# Side-chain recognition between a minibinder and a LytTR-type domain

The target was an HTH LytTR-type domain-containing protein from Lactobacillaceae.

Target sequence: MKINCHVDPNISEEHGELWIKKMTPAINELLQKLTQSENSLWCHYQSQIYSINFEDIYSLEVANRDINVYTEKQQLIYNDRLSNLKTDLPNYFIEASRSAIFNCQHIDHLELLDNGLIDVVLTNKHRVQISRRNIKTLKERLGI

Starting binder sequence: RVRVETEEDLRRAKRSAMERVFEIYEKYEDDPDMMMEALRELAEEYPAVFRKKKPDENVFILNM

This is the structural model for those sequences.
Amino acid sequence: MKINCHVDPNISEEHGELWIKKMTPAINELLQKLTQSENSLWCHYQSQIYSINFEDIYSLEVANRDINVYTEKQQLIYNDRLSNLKTDLPNYFIEASRSAIFNCQHIDHLELLDNGLIDVVLTNKHRVQISRRNIKTLKERLGI
Amino acid sequence: RVRVETEEDLRRAKRSAMERVFEIYEKYEDDPDMMMEALRELAEEYPAVFRKKKPDENVFILNM
Repeated sequence: MKINCHVDPNISEEHGELWIKKMTPAINELLQKLTQSENSLWCHYQSQIYSINFEDIYSLEVANRDINVYTEKQQLIYNDRLSNLKTDLPNYFIEASRSAIFNCQHIDHLELLDNGLIDVVLTNKHRVQISRRNIKTLKERLGI
Repeated sequence: RVRVETEEDLRRAKRSAMERVFEIYEKYEDDPDMMMEALRELAEEYPAVFRKKKPDENVFILNM
């Protein structure tokens, strides 16, 4: 990667643009350090990359080799494994299954199913099912 | 029947109902008919917290 740096004490705000061939975990980590944005995630949407605050993420769901990132009105893509991303998430994210994590701040209601499973319905109307083994995790995170 | 007159009452009722849901799921883990019967009885005890999604479905909605 070729980078030119210009020092100018008269600028009002530090700024830059970066052109990359592909978002990688290494570039994502670099961008987080440069922006001091430890509370956000760089996601793909329509050939562009956006910084999405964790608080604005409703759910994270595995799709092929990527992660679908759902916000109130958008679906974006994050290029990594859910298991790697999970370690960086704030504590208000709850694992629903091996393939899905949701933000408990955005719960609208729970649906109690006749097979003993729980569907979480989020305020964006998106639905995430909690697996049987993760029901204990939900109980612990609610402090029950 | 648990009465709910204030928002504080509702918060307490929601917490109590959730604790009972988890107890029911643990107790009847391998008996879905008994699990749903217990949930139905719990929903009648806490009418401010539960409703059925549709009259003929075995799905209960707990508002958060």

Every structure and every verdict on binding here came from a computed prediction of the interface, not from measurement.

## The binder's C-terminal strand and its flanking loops

The first candidate carried p.Met64Tyr, at the binder's C-terminus, and the predicted outcome for engagement of the target was essentially no change. Methionine had rested against the target's Ile107, His109 and Leu110 and shared a main-chain hydrogen bond with Asp108. Tyrosine exchanged all of these for contact with target Leu142, suggesting that the terminal contacts were replaceable. The starting design remained the running best.

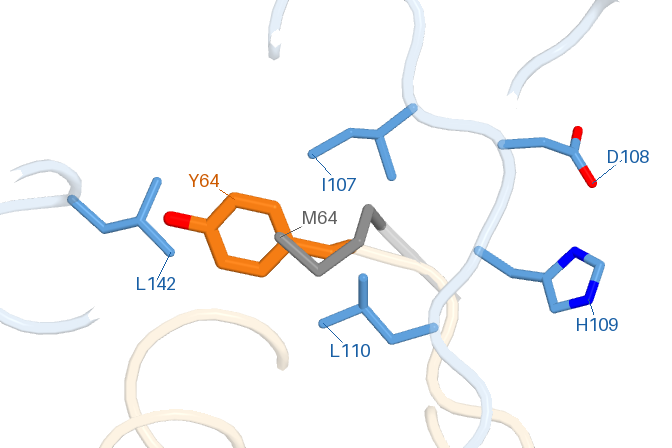
The p.Met64Tyr site, with the old side chain in gray, the new one in orange, and target Ile107, Asp108, His109, Leu110 and Leu142 in blue. Throughout, dashed lines are the polar contacts of just the one model drawn; some don't hold up in repeat predictions, and the text doesn't count them.

When placed in the running best, p.Lys53His, in the loop before the binder's C-terminal strand, left predicted binding about where it was. Lysine had packed against target Glu111 and formed a salt bridge with it, while lying near the like charge of target Arg127. Histidine made no lasting contact, although binder Val59 now reached Glu111. The substitution was not kept.

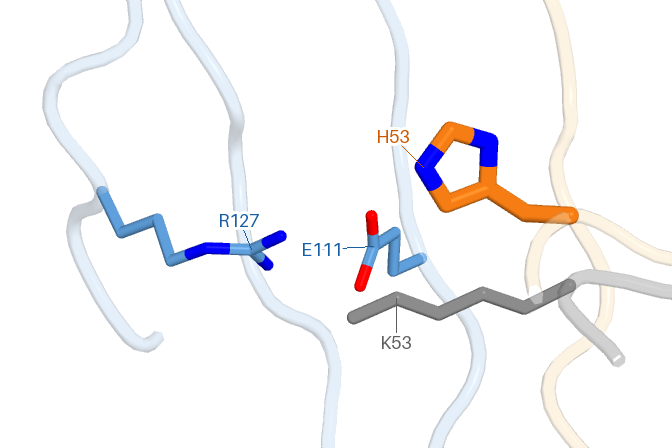
The p.Lys53His site with target Glu111 and Arg127.

In the same loop, p.Asp56Glu probably improved binding, according to the prediction. Neither aspartate nor the longer glutamate touched the target consistently, and the only other change was that binder Asn58 stopped packing against target Asp114. The contacts did not explain the gain. This candidate became the running best.

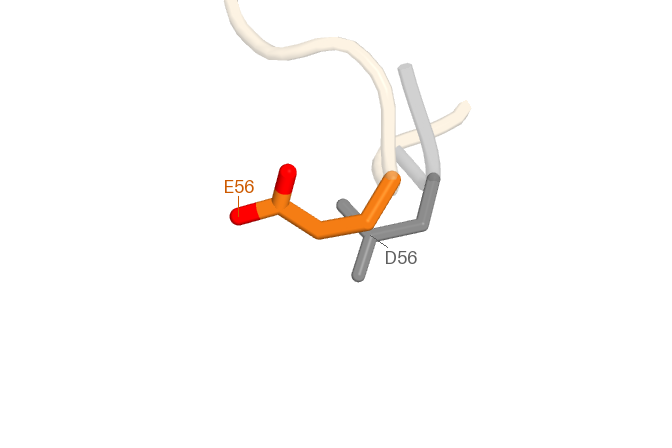
The p.Asp56Glu site, with no target residue near enough to be drawn.

The p.Lys53Trp substitution reduced predicted affinity for the target. The salt bridge to target Glu111 disappeared, and the bulky indole found no regular partner. Contacts also shifted along the binder's helices: Met18 gained target Leu110, for example, while Phe22 lost target Leu138 and Leu39 lost target Leu112. The cost could have been local, or spread across these rearrangements.

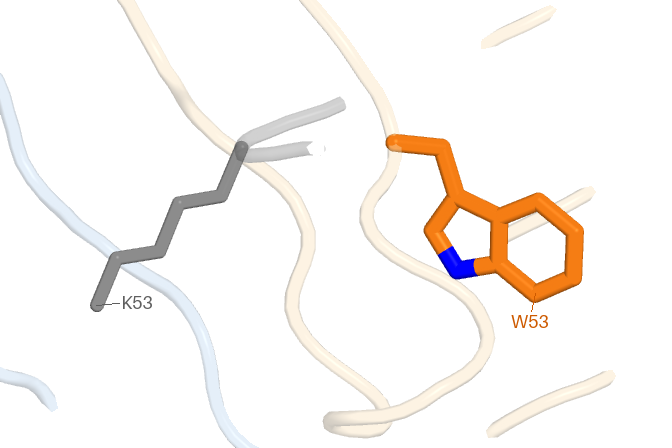
The p.Lys53Trp site, with the old binder superimposed on the new pose and no target residue near enough to be drawn.

## The binder's first helix and the Lys53 loop

For p.Glu26Leu, in the binder's first helix, the computed outcome for target engagement was a loss. Glutamate had formed a salt bridge with Lys139 on the target's helix, whereas leucine lay against target Ile135 and Lys136. Although binder Phe22 and Tyr25 also gained contacts, the extra packing apparently did not repay the loss of a complementary charge.

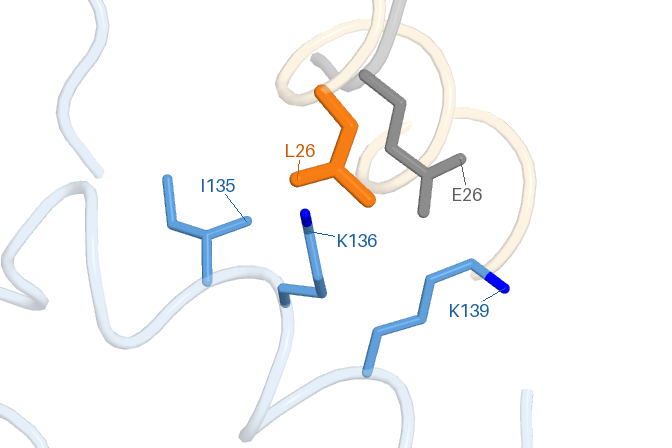
The p.Glu26Leu site with target Ile135, Lys136 and Lys139.

Introduced one helical turn earlier, p.Phe22Leu shifted modelled binding unfavorably. The phenyl ring had spanned a largely nonpolar patch formed by target Ile135, Leu138, Lys139 and Ile144, of which leucine reached only Ile135. Binder Glu26 also lost its salt bridge, and binder Tyr25 its hydrogen bond to the target backbone. Leucine seemed unable to cover the patch, despite being hydrophobic.

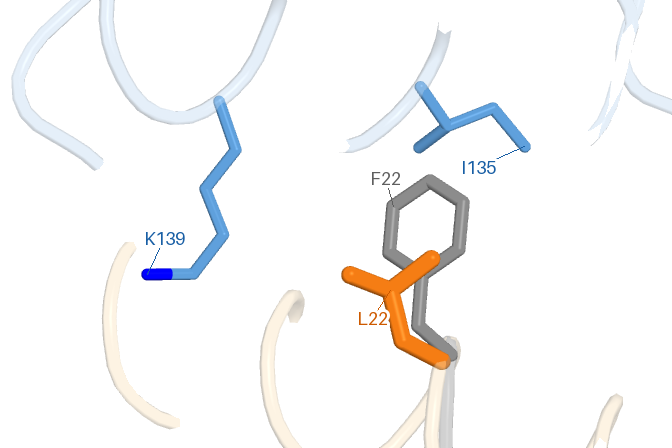
The p.Phe22Leu site with target Ile135 and Lys139, the old binder superimposed on the new pose.

Back in the loop, p.Lys53Gln was predicted to impair binding. Glutamine, polar but uncharged, did not keep lysine's hold on target Glu111. Binder Val59 picked up contact with that residue, as it had in the histidine candidate, but this time the salt bridge between binder Glu26 and target Lys139 was also lost. Either missing ion pair could have contributed.

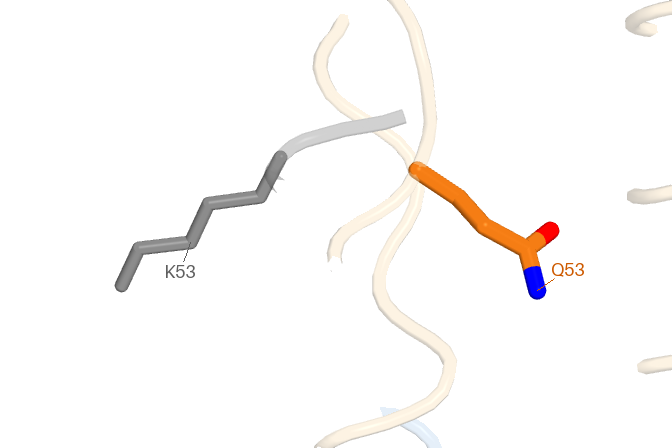
The p.Lys53Gln site, with the old binder superimposed on the new pose and no target residue near enough to be drawn.

The p.Tyr25Trp substitution, in the first helix, lowered computed affinity. Tyrosine had fitted against target Gly116, Ile118 and Ile135 and hydrogen-bonded to the backbone of Leu117. Tryptophan bonded to the Gly116 backbone instead and touched target Leu117, Ile118, Ile130 and Ile135. Meanwhile binder Leu62 and Met64 lost packing against target Leu110 and His109, respectively. The larger ring may have been accommodated at the expense of the fit elsewhere.

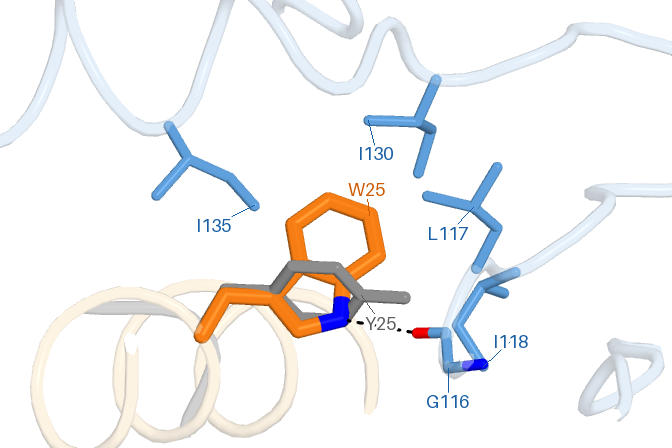
The p.Tyr25Trp site with target Gly116, Leu117, Ile118, Ile130 and Ile135, the old binder superimposed on the new pose.

With p.Phe22Met, the predicted outcome for engagement was no appreciable change. The binder adopted a different pose, however, in which methionine met target Ile130 and Leu138, giving up the ring's contacts with Ile135, Lys139 and Ile144. The flexible side chain appeared to support an alternative fit, so the tie did not show that the two residues were interchangeable. Phenylalanine was retained.

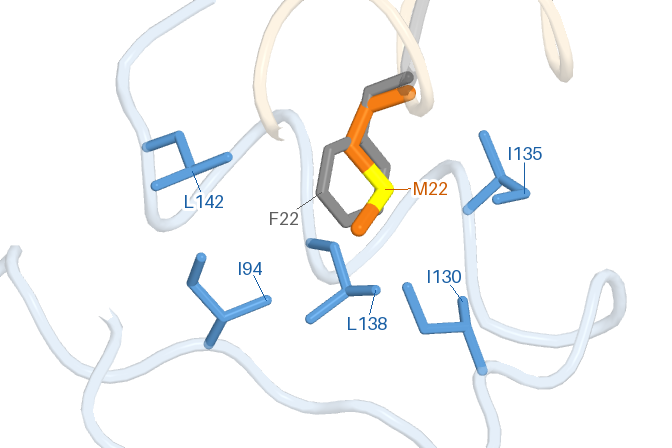
The p.Phe22Met site with target Ile94, Ile130, Ile135, Leu138 and Leu142, the old binder superimposed on the new pose.

Placed in the running best, p.Lys53Ala moved predicted binding in an unfavorable direction. Trimming lysine to a methyl group removed both its packing and its salt bridge with target Glu111, and a new contact between binder Met18 and target Leu110 did not compensate. Lysine thus appeared useful, but the ion pair could not be the whole explanation: histidine had lost it without penalty, albeit before Glu56 was present.

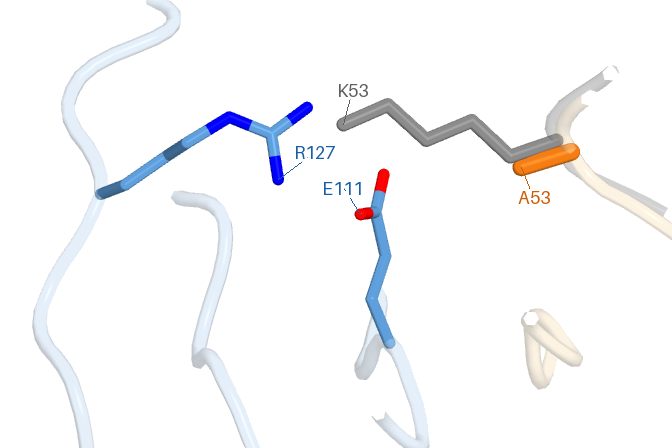
The p.Lys53Ala site with target Glu111 and Arg127.

Judging by the prediction, p.Tyr25His probably impaired binding. The smaller ring kept target Ile118 but no longer packed against Gly116 or Ile135, and its hydrogen bond moved from the backbone of target Leu117 to that of Gly116. Since a larger and a smaller aromatic residue both fared worse, tyrosine's size and shape seemed to suit this site between the target's strand and helix.

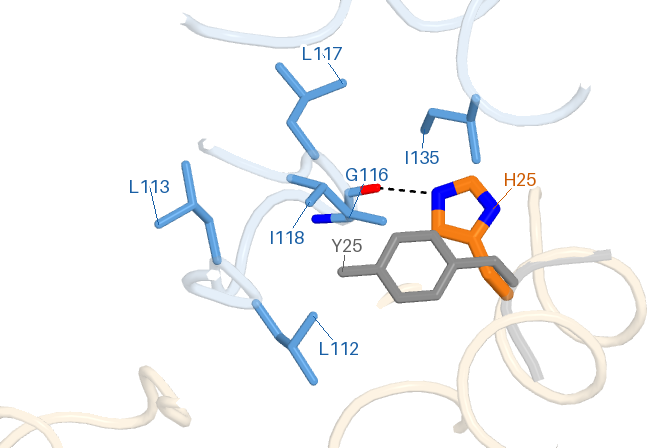
The p.Tyr25His site with target Leu112, Leu113, Gly116, Leu117, Ile118 and Ile135.

## The binder's second helix and the target's Asp114–Asn115 loop

The p.Met36Lys substitution, in the binder's second helix, reduced expected affinity. Methionine had lain against target Asp114, and lysine preserved that contact while adding a salt bridge. Among several shifts elsewhere, binder Leu39 lost target Leu112. Charged groups must shed some water to pair, and this bridge may have returned too little to cover that cost and the altered packing.

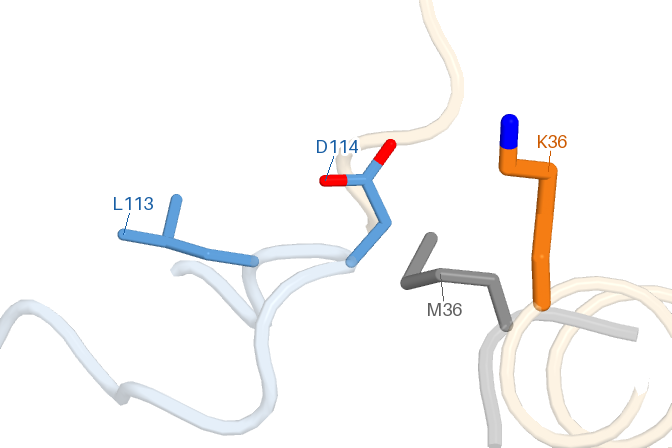
The p.Met36Lys site with target Leu113 and Asp114.

The predicted outcome of p.Pro32Leu, earlier in the same helix, was an improvement in target engagement. Proline had made no persistent contact, whereas leucine reached target Asn115. The backbone of binder Glu29 regained a hydrogen bond to target Arg132 seen in the starting design, while binder Tyr25 lost its bond to target Leu117. The benefit may have come from the added packing or from releasing proline's constraint on the backbone. Leu32 joined Glu56 in the running best.

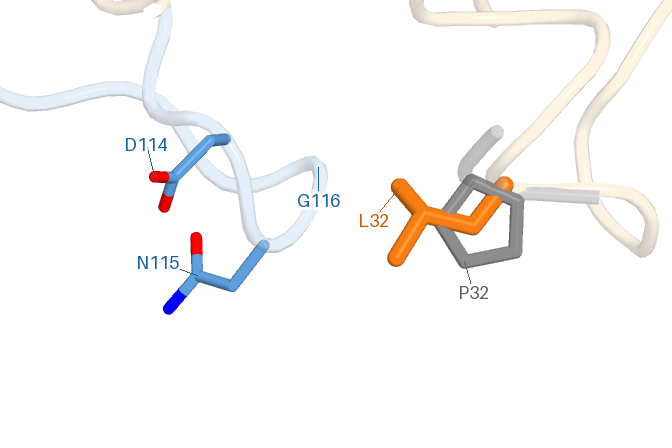
The p.Pro32Leu site with target Asp114, Asn115 and Gly116.

When added to this new running best, p.Met35Arg shifted computed binding unfavorably. Methionine had only grazed target Gly116. Arginine hydrogen-bonded to that residue's backbone but brought a positive charge close to target Arg132, and binder Tyr25 lost its own contact with Gly116. Repulsion and disturbed packing plausibly outweighed the new bond.

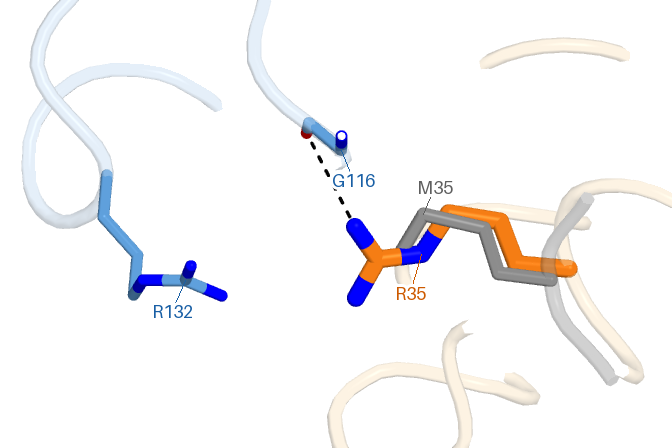
The p.Met35Arg site with target Gly116 and Arg132.

A candidate carrying p.Leu32Glu was predicted to bind less well. Like leucine, glutamate rested against target Asn115, and it added a salt bridge to target Arg132, so the contacts alone did not account for the decline. As at binder position 36, a nonpolar residue outperformed a complementary charge, perhaps because it was cheaper to remove from water. Leucine stayed.

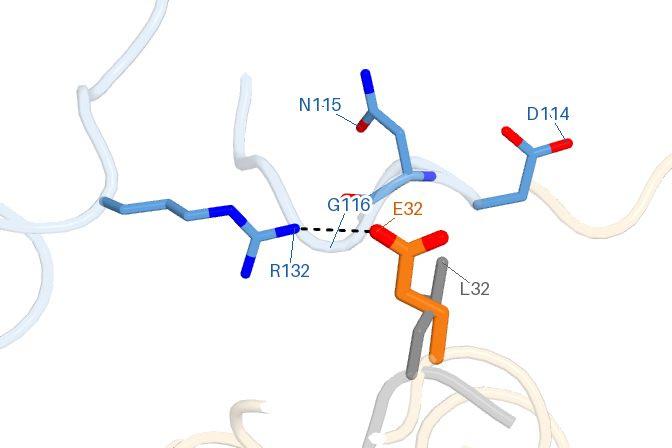
The p.Leu32Glu site with target Asp114, Asn115, Gly116 and Arg132.

## The target's helical face and the paired strands

The p.Phe22Tyr substitution, in the first helix, greatly reduced predicted affinity. Phenylalanine's contacts with target Ile135, Leu138, Lys139 and Ile144 vanished, and the binder took a different pose, with tyrosine against target Ile94 and Ile130 and hydrogen-bonded to the backbone of Glu95. A reasonable inference was that the original patch offered the added hydroxyl too little room or no polar partner.

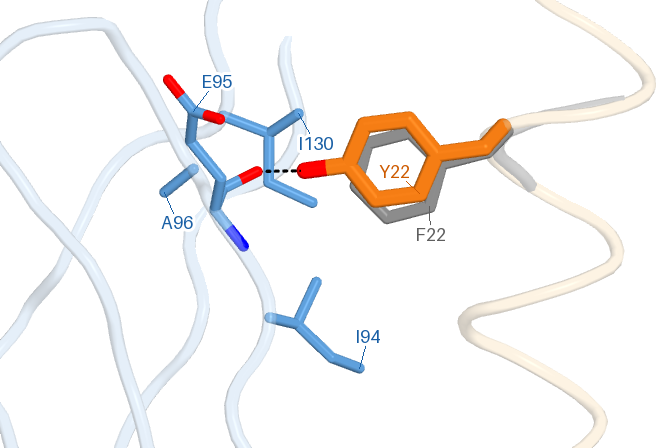
The p.Phe22Tyr site with target Ile94, Glu95, Ala96 and Ile130, the old binder superimposed on the new pose.

For p.Phe60Ala, in the binder's C-terminal strand, the modelled outcome for engagement was a loss. Phenylalanine had both covered target Leu112 and paired with it through a main-chain hydrogen bond. Alanine kept neither interaction, and the pose changed. Because alanine can form the same backbone bond, the result suggested that the ring helped hold the strand in position.

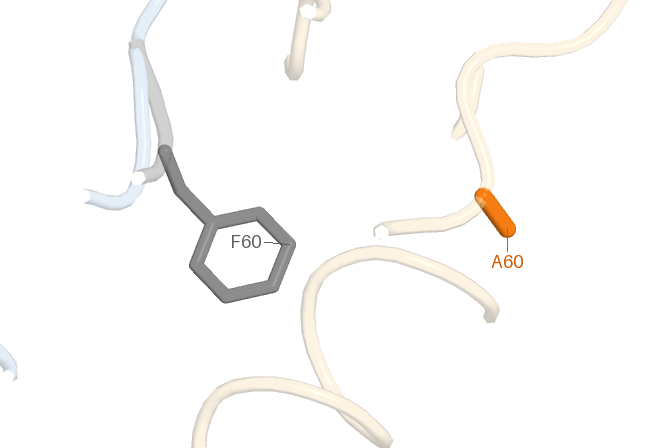
The p.Phe60Ala site, with the old binder superimposed on the new pose and no target residue near enough to be drawn.

Two residues along that strand, p.Leu62Trp shifted predicted binding for the worse. Leucine had packed against target Leu110 and shared a main-chain hydrogen bond with it. Tryptophan had no settled contact with the target, and the binder again lay in a different pose. The indole was probably too bulky for the space beside the paired strands, and it was not carried forward.

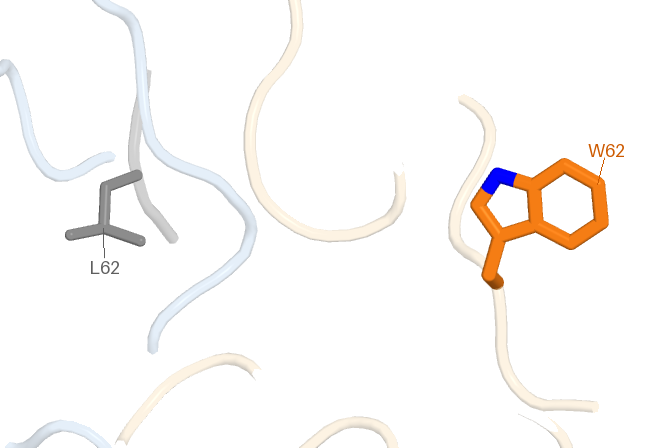
The p.Leu62Trp site, with the old binder superimposed on the new pose and no target residue near enough to be drawn.

## The interface as a whole

The best design overall was p.Pro32Leu/p.Asp56Glu. It was predicted to bind far better than the starting design, and its interface was modelled with confidence.

Final binder sequence: RVRVETEEDLRRAKRSAMERVFEIYEKYEDDLDMMMEALRELAEEYPAVFRKKKPEENVFILNM

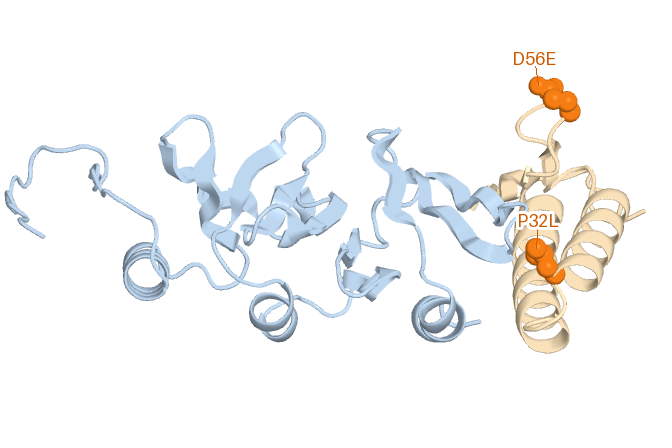
The whole final complex, with the target in pale blue, the binder in pale orange, and the side chains that differ from the start as orange spheres.

The predictions favored a binder that combined a closely fitted helix with a paired strand. On the first helix, they favored Phe22 against the target's nonpolar patch around Ile135 and Leu138, Tyr25 across target Gly116, Ile118 and Ile135, and acidic Glu26 opposite target Lys139. On the strand, they favored aromatic Phe60 and medium-sized, aliphatic Leu62, which joined side-chain packing to backbone hydrogen bonds at target Leu112 and Leu110.

Around this core, the predictions preferred nonpolar Leu32, Met35 and Met36 on the binder helix facing the target's loop, and Lys53 beside target Glu111. They also preferred glutamate at binder position 56, for no reason visible in the contacts, while position 64 accepted either methionine or tyrosine.

The binder changes to avoid, on this computed evidence, were leucine and above all tyrosine at position 22, a larger or smaller ring at 25, removal of the charge at 26, truncation at 60 and added bulk at 62. Most replacements of Lys53 were also disfavored. So were the charges tried at positions 32, 35 and 36, even though each formed a new salt bridge or hydrogen bond with the target.